The target is a PRC-barrel domain containing protein from Bradyrhizobium erythrophlei. The site spans helical E22 and Q23, loop residues V26, R56, E71 and S72, and strand residues in the stretches G27–V31, G35–D42 and K68–H69.

Target sequence: MSASSNGDKRGMNILRELHAAEQDLVGRTVVLTDGTAGTIDDVFLDDEHGLRISIRGHEGRWPISTVKHIES

Starting antibody Fv: VH: QVQLQESGPGLVKPSETLSLTCTVSGGSISGYNWSWIRQPPGKGLEWIGYIYSKGGANYNPSLKSRVTISVDTAKNQFSLNLNSVTAADTAVYYCAREEVYLRPGEGYAIVLDVWGQGTPVTVSS VL: DIVMTQSPLSLPVTPGEPASMSCRSSQSLSNEYVNSALDWYLQKPGQSPQLLIYLASNRASGVSDRFSGSGSGTNFTLKISRVEAEDVGVYYCMQFLERPLTFGPGTKVDIK

Folding the sequences together gives this model.
């Protein structure tokens, strides 16, 4: 058992990892299934518990399922 | 059109922090990746990292422990801090705009399409 | 990190004649979404680098059609059909398949 409750520690670790992933994704080039490509501008949480991204110069928020490629 | 200009001290003592600023004119800093690149005397180019105008950053692993890049959108500027410098950090430092070019059938290119003039930095006692 | 190498490191040229230089990568610069993740930059004496070629073979805006790029996978070539005095400088290849972006050591083109 950690120095705090297991639920609190796991929750903070997950939030920390999600924040780090969001910071890493913004600024990277993405290619969508429909061929749309560009720079990831922001990351959002969907009401249906999914991640969405926005792309610079494009209107809309794209679910993660429409992403084919993110530059590494 | 878009122009970039580096500024900062040309001489930094060993173990201190190198601090440079790039001022963007003729366009907005918003919506682009902004990179720092350095070139030691008589040598090639090394990409240091970028910052996206909304704050995401990515750094060369070789420098990650010592480098911070930041952006000030109100001043239309981004900056480089490199801690604990040694003689090996002597170089000309360039700022550059990163852009994505698209070619249907070939994919995308990540390019450094606008560069500052460069600012020489010497690390010496 | 993807290591980039270039040859020759020094390329003396005669004005009016063709020139050719190569760039190699430590791994293929191709994936399903990018055919050739390779750009070329020219740094003229006393100047900052400038984009010359992107995606191995596409000339940037304002670049003379005397310049042509080719290659795929791990092997790339830049050619100048007729060298002019203004072509003097150091030519760098750069890969963008993965971060960190990495440059080759440069080919220094100089008039004989």

Antibody residues carry H: for the heavy chain or L: for the light, numbered sequentially along each chain; unprefixed residues belong to the target. All structures, and all verdicts on whether binding rises, falls or holds, come from computation rather than measurement. Each trial is compared with the parent, the best design so far.

## Trial 1

H:Y32 rests against R56, H:G56 grazes Q23 and V26, and H:V100 lies on T29. What does H:Y32E/H:G56P/H:V100Y do?

Prediction: The variant is expected to be a much weaker binder, with no reliable pose. Proline may strain CDR-H2, or tyrosine may crowd the strand around T29, but the causes cannot be separated.

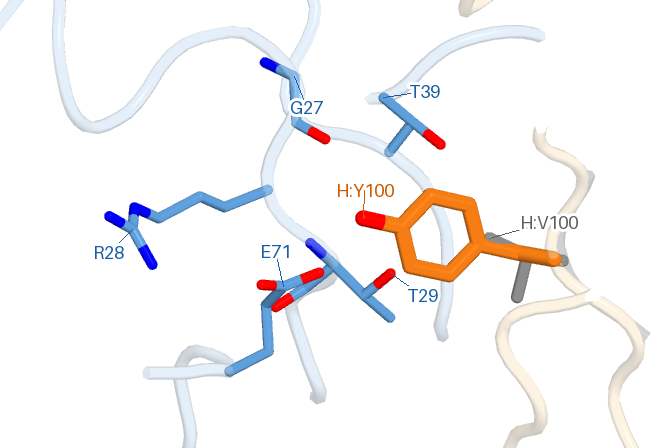
H:V100Y overlaid on the parent's pose near T29 and T39, with the old side chain gray, the new one orange and target residues blue. The close-ups each come from a single predicted structure, whose polar contacts are dashed; a bond that most other predictions lack is treated as absent in the text.

## Trial 2

H:S53, in CDR-H2, has no steady contact with the target. How does H:S53Y fare?

Prediction: Binding is expected to stay about the same, and the parent stands. The tyrosine hydrogen-bonds to D41 and H:I110 meets E71, yet added contacts need not bring a net gain.

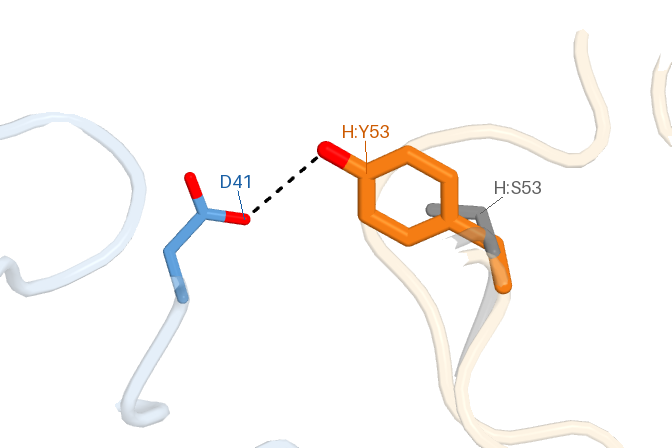
H:S53Y beside D41.

## Trial 3

H:N33 touches G27 and hydrogen-bonds to its backbone, while H:E99 forms a salt bridge with R56. H:E106 has no steady contact, and L:E98 brushes S72. What follows from H:N33P/H:E99P/H:E106L/L:E98R?

Prediction: A weaker binder is expected, and its placement is uncertain. Losing the charge opposite R56 is one plausible cause among several.

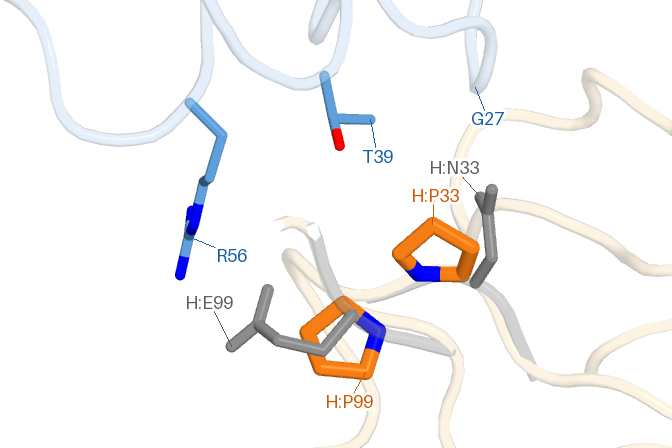
H:N33P and H:E99P with G27, T39 and R56.

## Trial 4

H:N33 bonds to G27, and H:S53 is free. H:Y52 covers V26, G27, T39 and D41, hydrogen-bonding to the last. What about H:N33P/H:Y52S/H:S53Y?

Prediction: This is expected to be a stronger binder, and it becomes the parent. H:P33 sits on G27 and T39, H:S52 keeps V26, and H:Y53 lies against V26 and D41, bonding to the D41 backbone. H:K54 gains a salt bridge to E22, a backbone hydrogen bond with Q23 and contact with V26, while H:E98 no longer sits near the like-charged E71.

Since H:S53Y alone changed little, the gain seems to need one or both companions. Perhaps shrinking H:Y52 lets the loop settle differently.

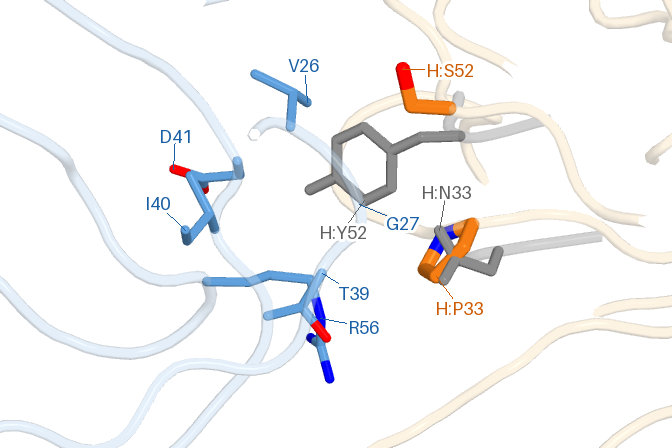
H:Y52S and H:N33P around V26, G27, T39 and D41.

## Trial 5

H:K54 now pairs with E22 and D42, H:E99 with R56, and L:E32 with K68. H:Y108 covers T29 and V31 and hydrogen-bonds to H69. Where does H:K54N/H:E99N/H:Y108T/L:E32S lead?

Prediction: The expected result is a far weaker binder that finds no dependable pose. Removing complementary charges and an aromatic ring together probably costs too much.

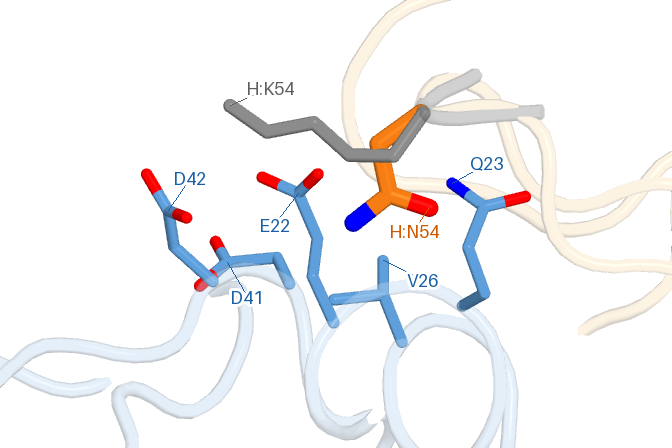
H:K54N overlaid on the parent's pose near E22, Q23, V26 and D42.

## Trial 6

L:R99, in CDR-L3, forms a salt bridge with E71 and touches S72. What is the effect of L:R99W?

Prediction: This single mutation is expected to make a much weaker binder, which cannot be placed with confidence. Tryptophan offers E71 no positive charge, and its rigid bulk may fit poorly.

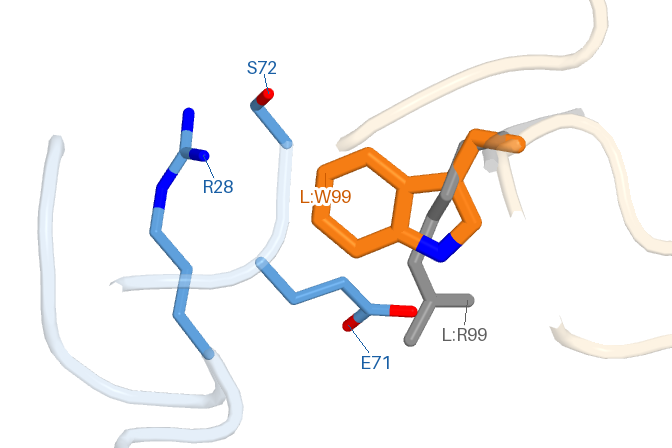
L:R99W with R28, E71 and S72.

## Trial 7

L:Y33, in CDR-L1, nestles against V31, K68 and H69. How does L:Y33K compare?

Prediction: A far weaker binder is expected, with no trustworthy pose. Lysine gives up the broad ring and brings positive charge near K68, and either could be responsible.

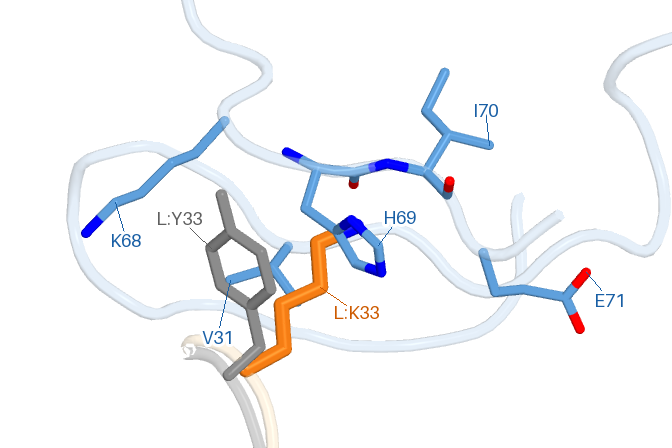
L:Y33K overlaid on the parent's pose near V31, K68 and H69.

## Trial 8

H:S52 touches V26, H:K54 bridges to E22 and D42, and L:E32 pairs with K68. What comes of H:S52F/H:K54Y/L:E32Q?

Prediction: The design is expected to be a much weaker binder, and its pose is unresolved. The mutations remove charge partners, and a ring at H:52 may crowd H:Y53.

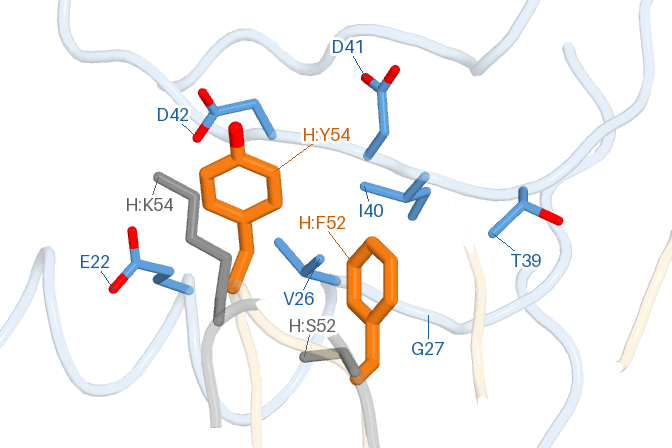
H:K54Y and H:S52F overlaid on the parent's pose near E22, V26, D41 and D42.

## Trial 9

H:G56 makes a backbone hydrogen bond with Q23. What happens with H:G56F?

Prediction: It is expected to be a weaker binder. Phenylalanine reaches H19, E22 and Q23, and H:K54 settles against D42. However, H:Y53 leaves V26, and H:K54 loses its packing on E22 and its bond to Q23. The ring seems to win contacts by displacing its neighbours.

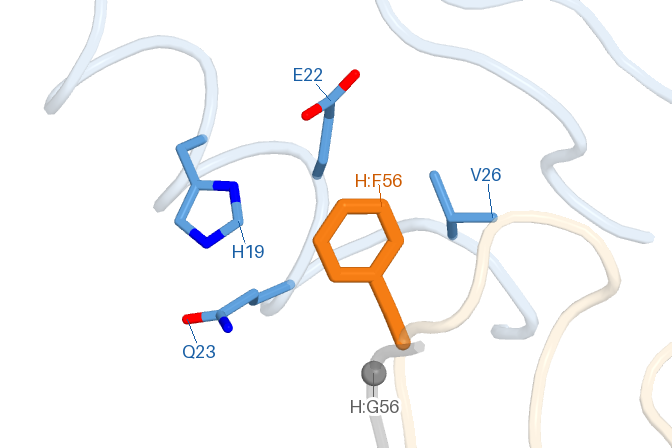
H:G56F with H19, E22, Q23 and V26.

## Trial 10

H:Y50, in CDR-H2, lies over G27. What does H:Y50W change?

Prediction: A stronger binder is expected, and it becomes the parent. Tryptophan covers R28 as well as G27, where the absence of a side chain probably suits a broad, flat ring. That apparently outweighs the contacts lost between H:P33 and T39, H:V100 and G38, and L:Y33 and V31.

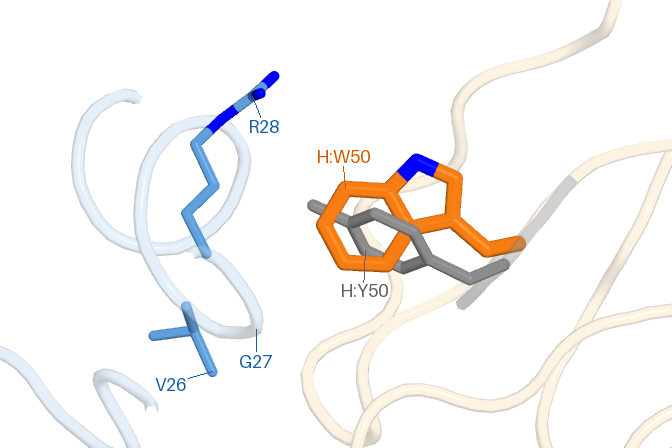
H:Y50W with V26, G27 and R28.

## Trial 11

H:S30, in CDR-H1, makes no lasting target contact. Does H:S30A matter?

Prediction: An essentially equal binder is expected, so the parent stays. H:V100 regains G38, but alanine itself stays clear of the target, which likely explains the indifference.

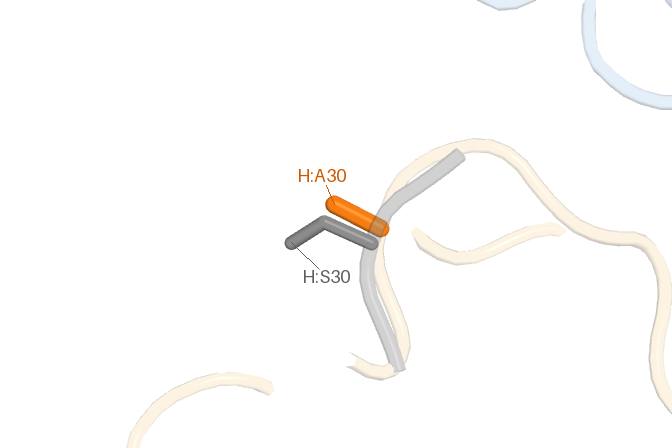
H:S30A, with no target residue close enough to draw.

## Trial 12

H:G31 bonds through its backbone to R56. H:S52, H:Y53 and H:K54 surround V26, with H:Y53 also bonding to D41 and H:K54 pairing with E22 and D42. How does H:G31R/H:S52Q/H:Y53R/H:K54S fare?

Prediction: It is expected to be a far weaker binder, lacking a credible pose. Much of the CDR-H2 contact surface changes at once, and arginine at H:31 may repel R56.

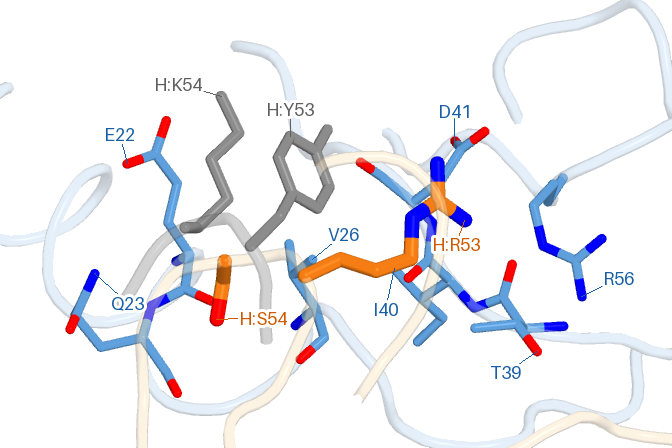
H:Y53R and H:K54S overlaid on the parent's pose near E22, V26, D41 and R56.

## Trial 13

H:G55 skims Q23 and H:L102 rests on A37, while H:A57 and H:G105 have no steady contacts. What results from H:G55N/H:A57T/H:L102N/H:G105E?

Prediction: The variant is expected to be a stronger binder and takes over as parent. H:N55 lies against Q23, and H:N102 keeps A37 while hydrogen-bonding to its backbone. H:T57 and H:E105 remain off the target.

Elsewhere, H:S52 bonds to the V26 backbone, H:P33 regains T39 and H:V100 reaches A37. H:Y53 loses its packing on D41, and H:K54 its links to Q23 and D42. The new backbone bonds may explain the gain, though no mutation is isolated.

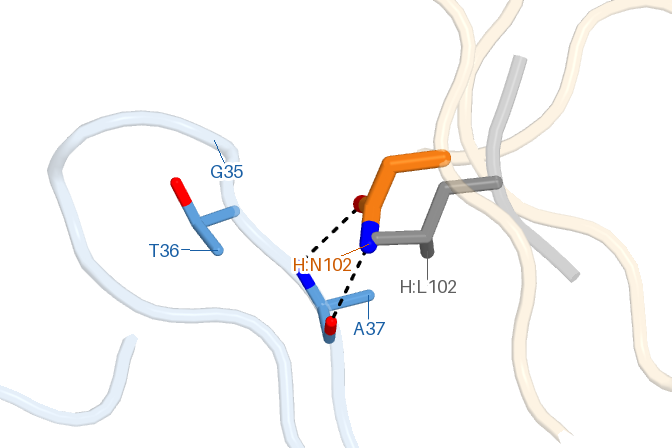
H:L102N with G35, T36 and A37.

## Trial 14

H:W50 covers G27 and R28, H:Y53 holds V26 and the D41 backbone, H:N55 touches Q23, and H:V100 sits on A37 and G38. What about H:W50Y/H:Y53S/H:N55G/H:V100L?

Prediction: A weaker binder is expected. Leucine adds T29, but the three reverted positions lose most or all of their contact. H:S52 drops its bond to V26, and H:K54 trades its E22 salt bridge for D42 and a bond to Q23. The thinner CDR-H2 surface is the likely cost, in keeping with trial 10.

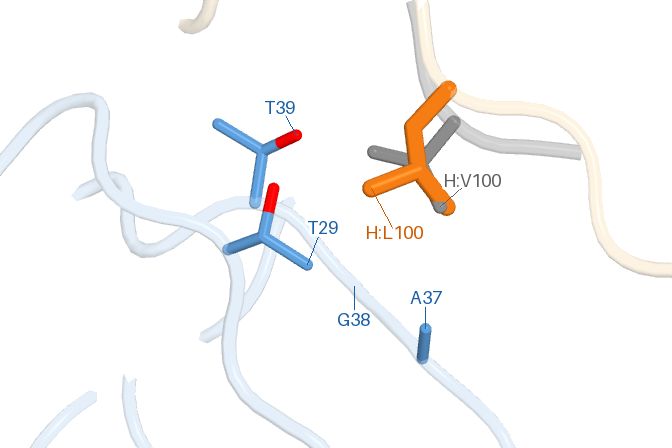
H:V100L with T29, A37, G38 and T39.

## Trial 15

H:P33 lies on G27 and T39, H:Y53 on V26, and H:N55 on Q23, while H:K54 pairs with E22. Where does H:P33N/H:Y53S/H:K54R/H:N55G lead?

Prediction: This is expected to be a much weaker binder. H:N33 bonds to the G27 backbone and H:R54 bridges E22 and D42, but H:S53 loses contact and H:G55 only grazes Q23. Polar links apparently cannot replace the lost packing, although the contacts do not fully explain so large a drop.

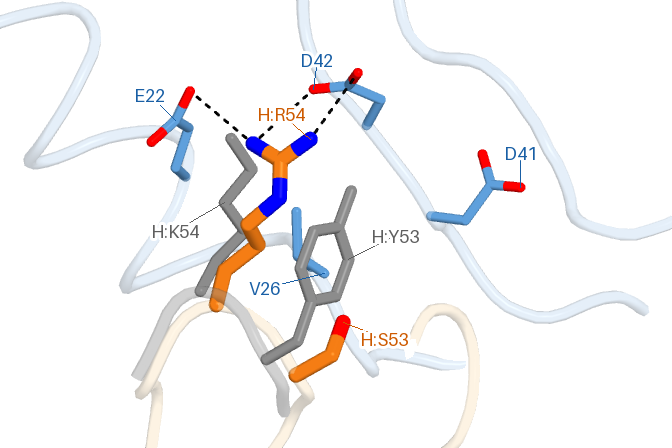
H:K54R and H:Y53S with E22, V26, D41 and D42.

## Trial 16

H:N55 touches Q23, H:N58 brushes S72, H:E99 pairs with R56, and L:Y33 meets V31, K68 and H69. What does H:N55K/H:N58K/H:E99S/L:Y33F do?

Prediction: The outcome is expected to be a weaker binder. H:K58 bonds to the S72 backbone and L:F33 keeps the tyrosine's contacts, but H:K55 barely reaches Q23 and H:S99 lets go of R56. Those losses are the likelier causes.

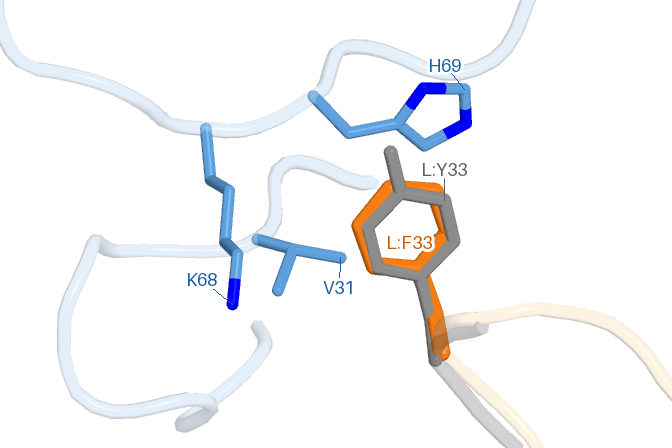
L:Y33F with V31, K68 and H69.

## What the target wants

The best design comes from trial 13 and carries H:N33P/H:Y50W/H:Y52S/H:S53Y/H:G55N/H:A57T/H:L102N/H:G105E. It is expected to be a much stronger binder than the start, with moderate confidence in its modelled interface.

Final sequence: VH: QVQLQESGPGLVKPSETLSLTCTVSGGSISGYPWSWIRQPPGKGLEWIGWISYKNGTNYNPSLKSRVTISVDTAKNQFSLNLNSVTAADTAVYYCAREEVYNRPEEGYAIVLDVWGQGTPVTVSS VL: DIVMTQSPLSLPVTPGEPASMSCRSSQSLSNEYVNSALDWYLQKPGQSPQLLIYLASNRASGVSDRFSGSGSGTNFTLKISRVEAEDVGVYYCMQFLERPLTFGPGTKVDIK

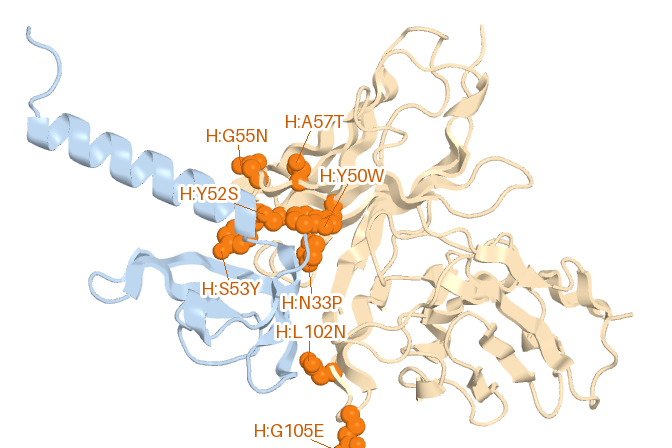
The final complex, target pale blue and binder pale orange, with side chains that differ from the start as orange spheres.

The predictions favor close packing around V26, G27 and R28: tryptophan at H:50 and, as a group, proline at H:33, small serine at H:52 and tyrosine at H:53. Along the strands they favor a ring at L:33, with H:V100 and H:Y108 also supplying contact. Asparagines at H:55 and H:102 appear to suit Q23 and the A37 backbone, though their support is shared.

They also favor complementary charges: L:R99 opposite E71, H:K54 opposite E22, and H:E99 opposite R56, which H:Y32 also holds. Only the first of these was tested alone.

The predictions argue against bulk at H:56, lysine at L:33, tryptophan at L:99, and giving up CDR-H2 packing or established salt bridges for new contacts elsewhere.